# Substitutions in an antibody Fv against a Paenibacillus DUF1292 protein

The target, a DUF1292 domain-containing protein from Paenibacillus: MIAYGGTELKELRFERMEARIEPRDEQWIDVEVRFRLADGSVPPEGFEELSALLICTHDGEIFDIVPQDEGRDCEFRFTESEKQQLRSFYEREVRHRIG

The starting antibody Fv: VH: EVQLVESGAEVKKPGSSVKVSCKASGYSFDSRLLHWVRQAPGQGLEWMGGIVLIIGKTYYAQKFQGRVTITADESTSTAYMELSSLRSEDTAVYYCARFIPRKHYVSEVWGQGTTVTVSS VL: QSALTQPASVSGSLGQSVTISCTGTSSDVGRLKSVSWYQQHPGKAPNLMIYETNRISGVSNRFSGSKSGNTASLTISGLQAEDEADYYCSSLSRSLLWVFGGGTKLTVL

Here is the predicted structure of the unmutated complex.
Amino acid sequence: MIAYGGTELKELRFERMEARIEPRDEQWIDVEVRFRLADGSVPPEGFEELSALLICTHDGEIFDIVPQDEGRDCEFRFTESEKQQLRSFYEREVRHRIG
Amino acid sequence: EVQLVESGAEVKKPGSSVKVSCKASGYSFDSRLLHWVRQAPGQGLEWMGGIVLIIGKTYYAQKFQGRVTITADESTSTAYMELSSLRSEDTAVYYCARFIPRKHYVSEVWGQGTTVTVSS
Amino acid sequence: QSALTQPASVSGSLGQSVTISCTGTSSDVGRLKSVSWYQQHPGKAPNLMIYETNRISGVSNRFSGSKSGNTASLTISGLQAEDEADYYCSSLSRSLLWVFGGGTKLTVL
């Protein structure tokens, strides 16, 4: 994960990913992904409960992948490696469950 | 703080192409849609197309299909819009914008605009 | 020829309210979907004010948006001189296609 305005990079590895699909409105579907952090991975200091939000269209296209702390926006972003882990999980396990 | 900085003004001849750049400053290139809107002198806003950065997928207004190409280079935090076969009616200010529909807030940041003049 | 219809101009006096309409069509492209409202002062880039019916952070509560069927409305209460600008509606389709209305010039008397 990368802090906004920060230069430090901590790569996270996710395992045991689970998704909850929650339609937001006519335009967006929220896909909340919860997970365990793999061996050696720790979230940035001060996180209580890291999760990922995938913002999707109703056609199942991913629009955005963002980190959350206790289900709320935070001042961090995922690395490309972290996004790819979440994208791969979504395409394999989640996308077929959307309309 | 996120800012979008566009390339400088251009004067082009009919039949040529123009490529306008849109560089994100700060950490803004994590945006998920960069899109382009033009405005001819004294006219309204006209959406041209956009790119969803996370999947690299482009979307174009039917009017511009076949003449516009939108690309992005994440290594330089820069998006590009190329418009081909220019005509005098393509004279306009070209804006890039970054759209973010987060769960608890929505934001959109605009570039300063690039003036493209098409004249012989 | 915009698929979204707005009045060309509206006017109101200081402290009063005005409403700007935005009407779509029955076609997929012109049908109102996810509606937004933009303010544009002369020589400046547009600024997103309302997304759906929600104000963008930092936008005065004098601005409100509503939608009923294929008509959306922007209402500006307590008009101030700085509200004199061009206002555009836009519609975002589920296929991530935007369309803009023709724009409305607001004059504050």

The site centred on a target strand running from Phe63 to Val66, with acidic Asp64 among hydrophobic neighbours. Target loops contributed Arg24, Glu26, Gln27, Trp28, Asp73 and Arg77, and a helical stretch added Lys83 and Arg87. The antibody's heavy chain (HC) covered the strand and reached the helix, while its light chain (LC) lay mainly against target Gln27 and Trp28.

Residues are numbered sequentially along each chain, and each variant was compared with its parent, the best design at that point. All structures and binding effects described here were computed, not measured at the bench.

## 1. LC Lys33→Val

For the LC Lys33→Val variant, the predicted strength of binding grew. In CDR-L1, the lysine had only grazed target Glu26, whereas valine rested against both Glu26 and Gln27. LC Arg31 gained a salt bridge to target Glu26 and LC Ser34 a hydrogen bond to target Gln27, although HC Arg102 lost a backbone hydrogen bond to target Arg24. The compact side chain probably let the two loops fit more closely. This variant became the parent.

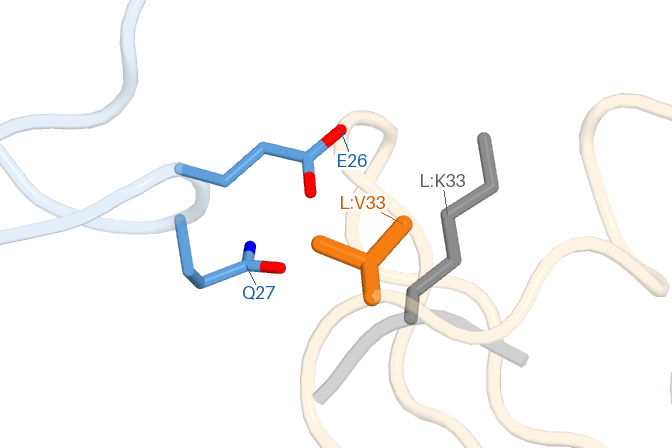
LC Lys33→Val, with the old side chain in gray, the new one in orange, and target Glu26 and Gln27 in blue. Only one of the repeated predictions is pictured each time, with dashes for its possible hydrogen bonds; the discussion ignores those that don't recur across predictions.

## 2. LC Val33→Ile

With LC Val33→Ile, the parent's predicted affinity was retained. Isoleucine lay against the same target residues, Glu26 and Gln27, while LC Ser34 lost its hydrogen bond to the latter. Either branched side chain seemed to suit the spot, and valine stayed.

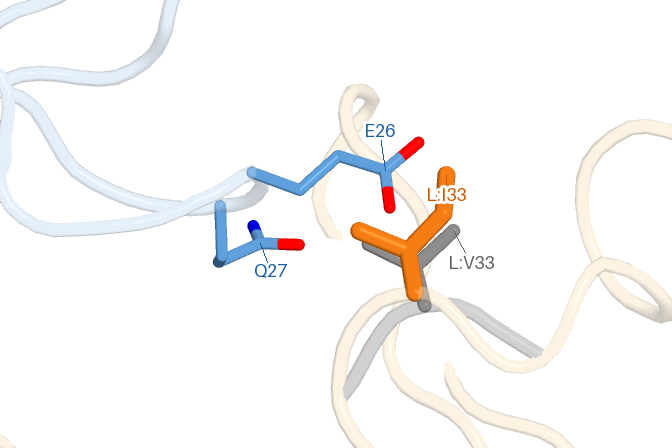
LC Val33→Ile beside target Glu26 and Gln27.

## 3. HC Lys57→His

For binding to the target, HC Lys57→His was predicted to be neutral. This CDR-H2 lysine had made only marginal contact with target Glu61. Histidine hydrogen-bonded to that glutamate, and HC Ile55 also settled against it, but the extra contacts brought no evident advantage. Lysine was kept.

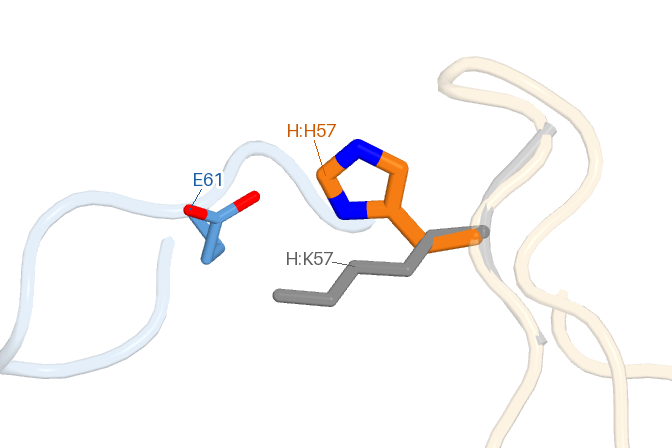
HC Lys57→His beside target Glu61.

## 4. HC Ile54→Tyr

Basically, HC Ile54→Tyr pushed modelled binding downward. From CDR-H2, isoleucine had nestled against target Ile62, Phe63, Ile65 and Lys83, with a backbone hydrogen bond to Arg87. Tyrosine still hydrogen-bonded to Arg87 and kept most of the packing, but lost Phe63. A large ring with a polar tip may fit this mostly nonpolar surface less well, and the parent stood.

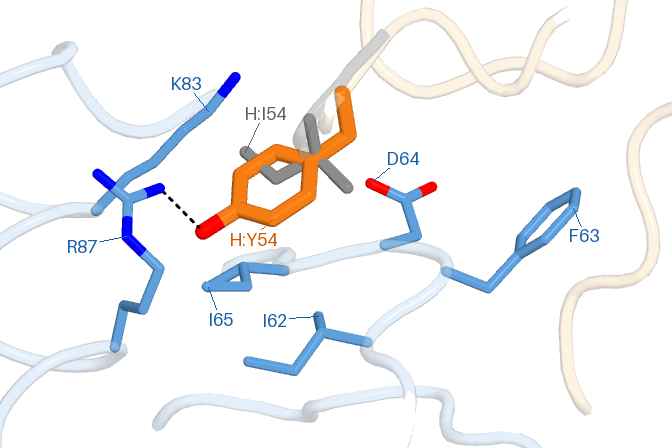
HC Ile54→Tyr among target Ile62, Phe63, Ile65, Lys83 and Arg87.

## 5. HC Lys103→Trp

Against the parent, HC Lys103→Trp lost on predicted binding. The CDR-H3 lysine had lain along target Arg24. Tryptophan brushed target Arg24, Asp30, Leu53, Gln68, Gly71 and Asp73 without seating firmly on any. Elsewhere, HC Asp30 gained packing against target Arg77, and LC Ser34 lost its hydrogen bond to target Gln27. A rigid ring was apparently a poor replacement for a flexible, charged chain, so lysine remained.

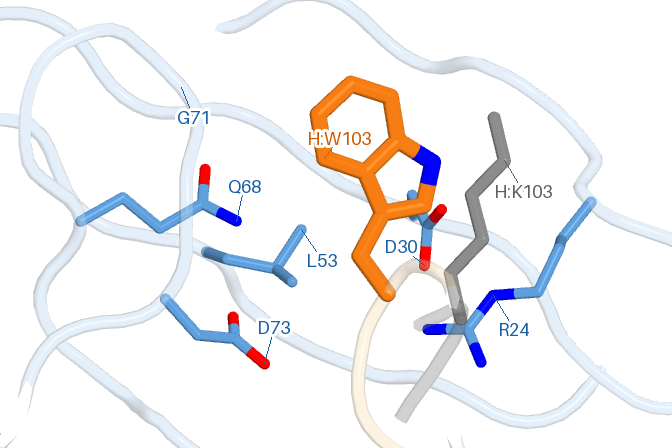
HC Lys103→Trp with target Arg24, Asp30, Leu53, Gln68, Gly71 and Asp73.

## 6. HC Phe29→Gln

For the HC Phe29→Gln variant, the computed strength of binding persisted. The CDR-H1 phenylalanine had no consistent contact with the target, and glutamine only just reached target Arg77. The position seemed to contribute little directly, and the parent was unchanged.

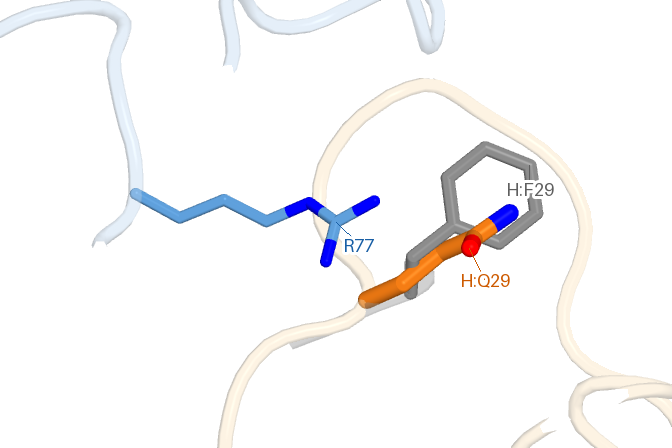
HC Phe29→Gln near target Arg77.

## 7. HC Arg32→Gly

With HC Arg32→Gly, predicted affinity improved greatly over the parent. The CDR-H1 arginine had formed a salt bridge with target Asp64, whereas glycine scarcely met Phe63 and Asp64. Its neighbours did more, however. HC Ser31 now hydrogen-bonded to target Asp64, HC Ile55 replaced HC Ile54 against target Ile62, and framework HC Glu74 formed a salt bridge with target Arg77.

The arginine's bulk had probably cost more than its charge pair repaid, and glycine may also have freed the loop's backbone. This variant became the parent, carrying LC Val33 with it.

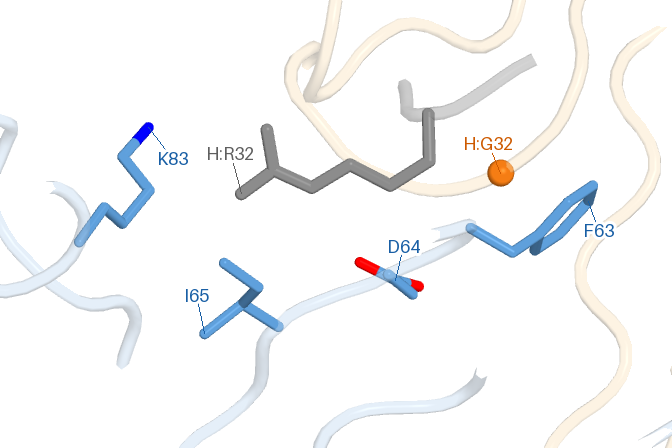
HC Arg32→Gly with target Phe63, Asp64, Ile65 and Lys83.

## 8. LC Leu92→Ser

LC Leu92→Ser was neutral for modelled binding. In CDR-L3, leucine's packing against target Gln27 and Trp28 gave way to a hydrogen bond from serine to Gln27. HC Asp30 and HC Glu74 also lost their salt bridges to target Arg77. The new bond may have offset some of these losses, but the substitution was not carried forward.

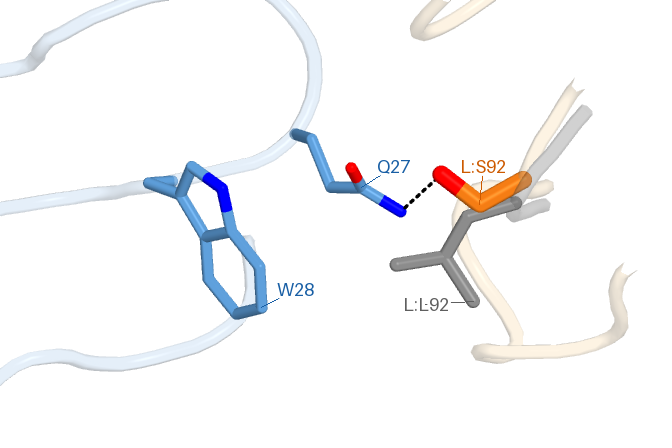
LC Leu92→Ser beside target Gln27 and Trp28.

## 9. HC Gly32→Ile

HC Gly32→Ile pushed predicted binding sharply downward. Glycine had sat lightly by target Phe63 and Asp64, and isoleucine found no stable contact at all. The gains that had accompanied glycine at HC Ser31, Ile55 and Glu74 disappeared, while HC Ile54 returned to target Ile62 and HC Arg102 met target Ile55. With both arginine and isoleucine far behind glycine, size or backbone freedom seemed to matter more than charge. Glycine stayed.

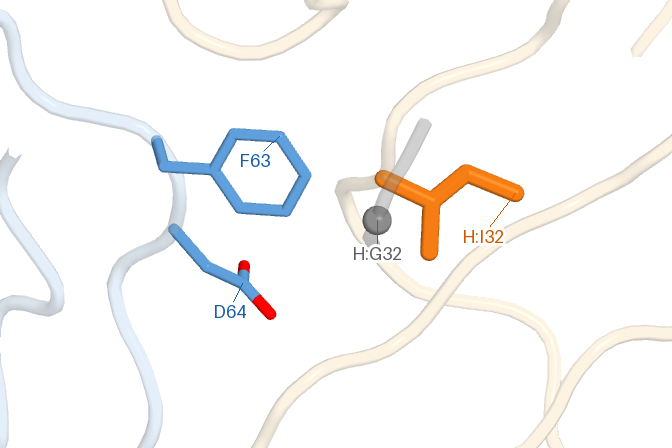
HC Gly32→Ile near target Phe63 and Asp64.

## 10. HC Ile54→Pro

Against the parent, HC Ile54→Pro was expected to lose on binding. Proline kept the contact with target Asp64 and the backbone hydrogen bond to Arg87, but no longer reached Ile65 or Lys83. New hydrogen bonds from HC Ser28 to target Arg77 and from the HC Gly32 backbone to target Asp64 did not compensate. As with tyrosine, the likely cost was poorer hydrophobic packing, and isoleucine was kept.

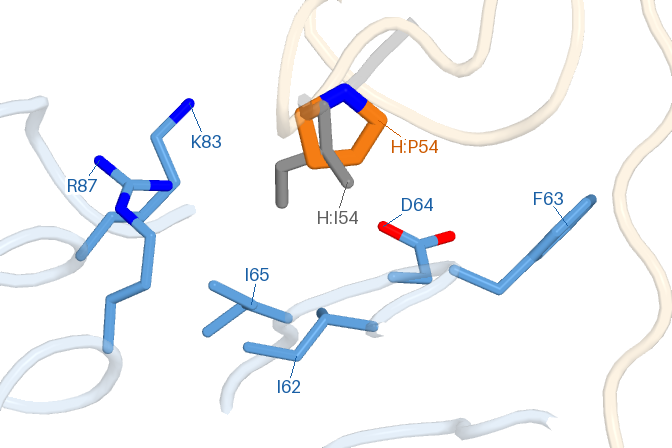
HC Ile54→Pro among target Asp64, Ile65, Lys83 and Arg87.

## 11. HC Arg102→Met

For the HC Arg102→Met variant, the predicted strength of binding shrank. This CDR-H3 arginine had formed salt bridges with target Asp64 and Asp73 while leaning on Val66. Methionine preserved the backbone hydrogen bond to target Arg24 and lay against Asp73, but could pair with neither charge. HC Gly32 and HC His104 gained backbone hydrogen bonds to those aspartates, and HC Glu74 lost its bridge to target Arg77. The acidic patch appeared to prefer a positive partner, and arginine remained.

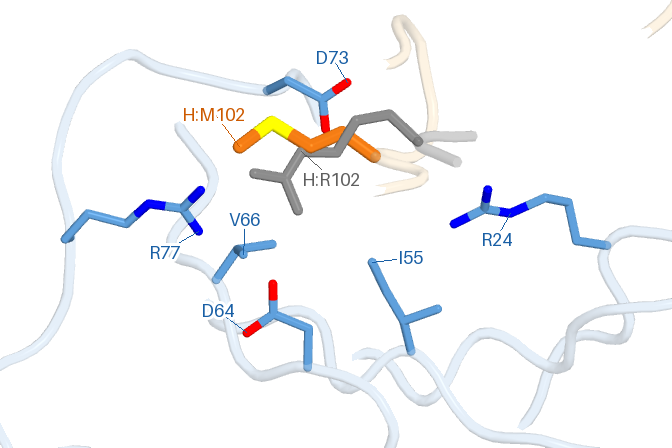
HC Arg102→Met with target Arg24, Asp64, Val66 and Asp73.

## 12. LC Arg31→Ser

With LC Arg31→Ser, computed affinity held at the parent's level. The CDR-L1 salt bridge to target Glu26 vanished, and serine made no lasting contact in its place. The pair may have been worth little, as is common when water competes for both charges. The parent stood.

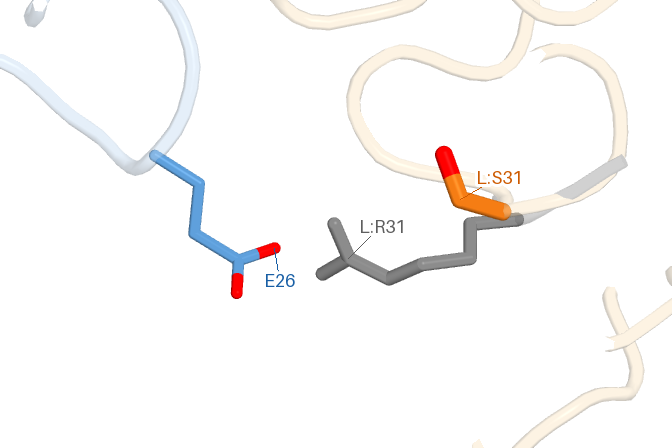
LC Arg31→Ser near target Glu26.

## 13. HC Ser28→Gly

For binding to the target, HC Ser28→Gly was computed to be neutral. Serine and glycine alike only skimmed target Arg77, so this CDR-H1 position seemingly had little to lose. Serine was retained.

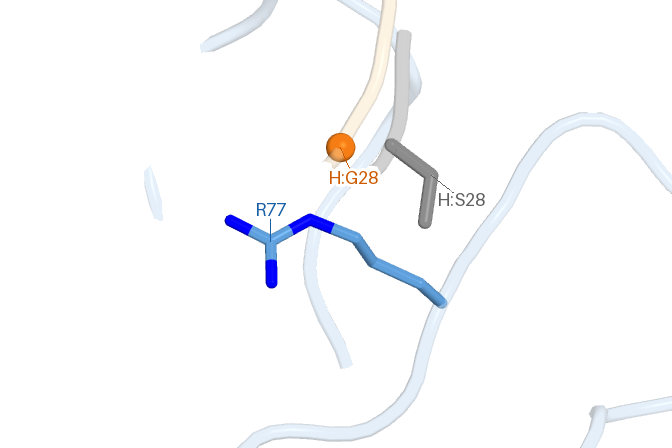
HC Ser28→Gly near target Arg77.

## 14. HC Lys103→Tyr

In short, HC Lys103→Tyr moved predicted binding downward. In this parent, the lysine formed a salt bridge with target Glu22. Tyrosine exchanged it for packing against target Arg24, while LC Arg94 gained a hydrogen bond to the backbone of target Glu26. Together with the tryptophan result, this suggested a preference for a flexible cation over an aromatic ring. Lysine stayed.

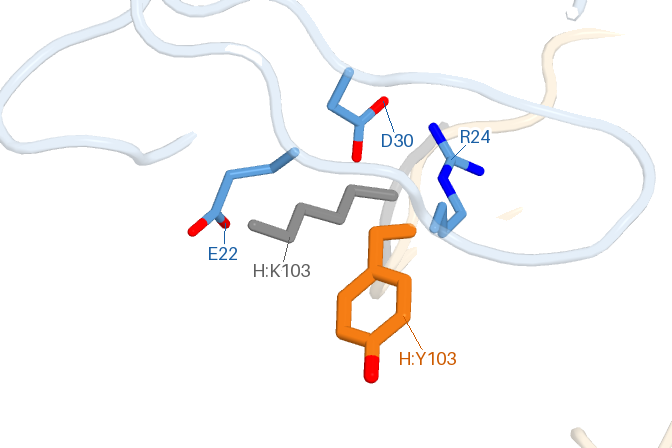
HC Lys103→Tyr with target Glu22, Arg24 and Asp30.

## 15. HC Ser31→Tyr

HC Ser31→Tyr lost to the parent on modelled binding. Serine had hydrogen-bonded to target Asp64, whereas tyrosine laid its ring against that residue and bonded to target Tyr4 instead. HC Gly32 gained a backbone hydrogen bond to target Asp64, but HC Ile55 left target Ile62. Bulk in this part of CDR-H1 again seemed to disturb the fit, and serine was kept.

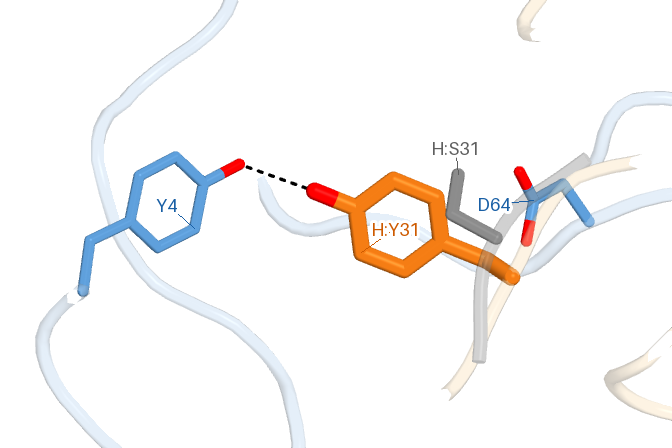
HC Ser31→Tyr beside target Tyr4 and Asp64.

## 16. HC Pro101→Met

For the HC Pro101→Met variant, predicted binding strength held steady. The CDR-H3 proline had rested on target Trp28 and Phe63, with a backbone hydrogen bond to Arg24. Methionine lost that bond but packed against all three and target Ile55. HC Gly32 gained a backbone hydrogen bond to target Asp64, while LC Ser34 lost its bond to target Gln27 and LC Leu96 left target Phe63. Gains and losses apparently cancelled, and proline remained.

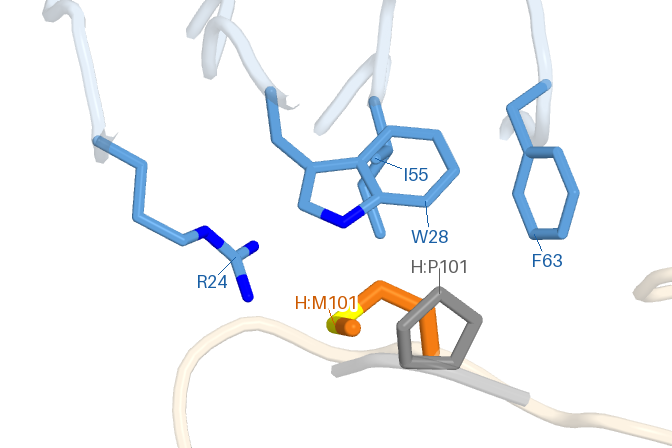
HC Pro101→Met among target Arg24, Trp28, Ile55 and Phe63.

## 17. HC Leu33→Glu

With HC Leu33→Glu, predicted affinity fell far below the parent's. The CDR-H1 leucine had sat against target Phe63. The variant could not be placed reliably on the target, so its contacts were unknown. Pressing a carboxylate against a hydrophobic ring would plausibly be costly, and leucine was kept.

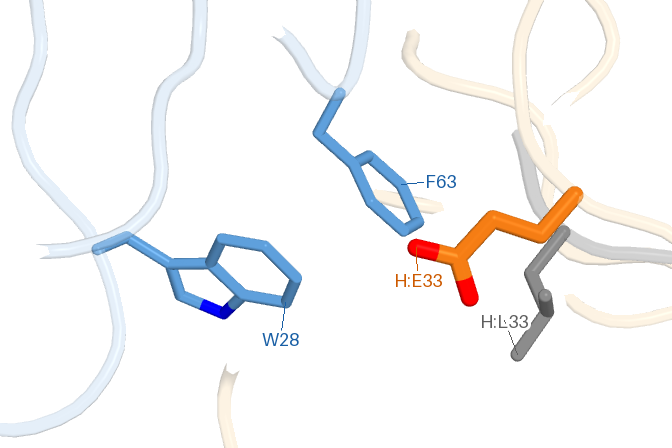
HC Leu33→Glu, laid onto the parent's pose, with target Trp28 and Phe63.

## The final design and what the target favors

The best design was variant 7, carrying LC Lys33→Val + HC Arg32→Gly. It was predicted to bind far better than the start, and its interface was modelled with confidence.

Its sequence: VH: EVQLVESGAEVKKPGSSVKVSCKASGYSFDSGLLHWVRQAPGQGLEWMGGIVLIIGKTYYAQKFQGRVTITADESTSTAYMELSSLRSEDTAVYYCARFIPRKHYVSEVWGQGTTVTVSS VL: QSALTQPASVSGSLGQSVTISCTGTSSDVGRLVSVSWYQQHPGKAPNLMIYETNRISGVSNRFSGSKSGNTASLTISGLQAEDEADYYCSSLSRSLLWVFGGGTKLTVL

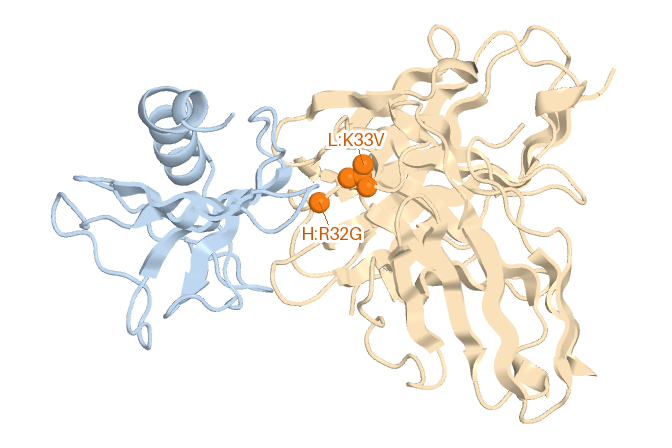
The whole final complex, with the target in pale blue, the binder in pale orange and the side chains that differ from the start as orange spheres.

The predictions favored nonpolar cover for target Phe63, supplied by HC Leu33, HC Val52, HC Pro101 and LC Leu96, with methionine tolerated at HC 101. Next to this, they favored isoleucine at HC 54 against target Ile65 and Lys83. Near target Asp64, small residues did best: glycine at HC 32 and a hydrogen-bonding serine at HC 31. In CDR-H3, the preference was for positive side chains, with HC Arg102 facing target Asp64 and Asp73, and HC Lys103 facing target Glu22. At LC 33, a branched hydrophobic residue suited target Glu26 and Gln27.

The substitutions tried at HC 28, 29 and 57 and at LC 31 and 92 made little predicted difference. The predictions argued against bulk at HC 31 or 32, an acid at HC 33, tyrosine or proline at HC 54, and uncharged replacements at HC 102 or 103, even where these brought new contacts.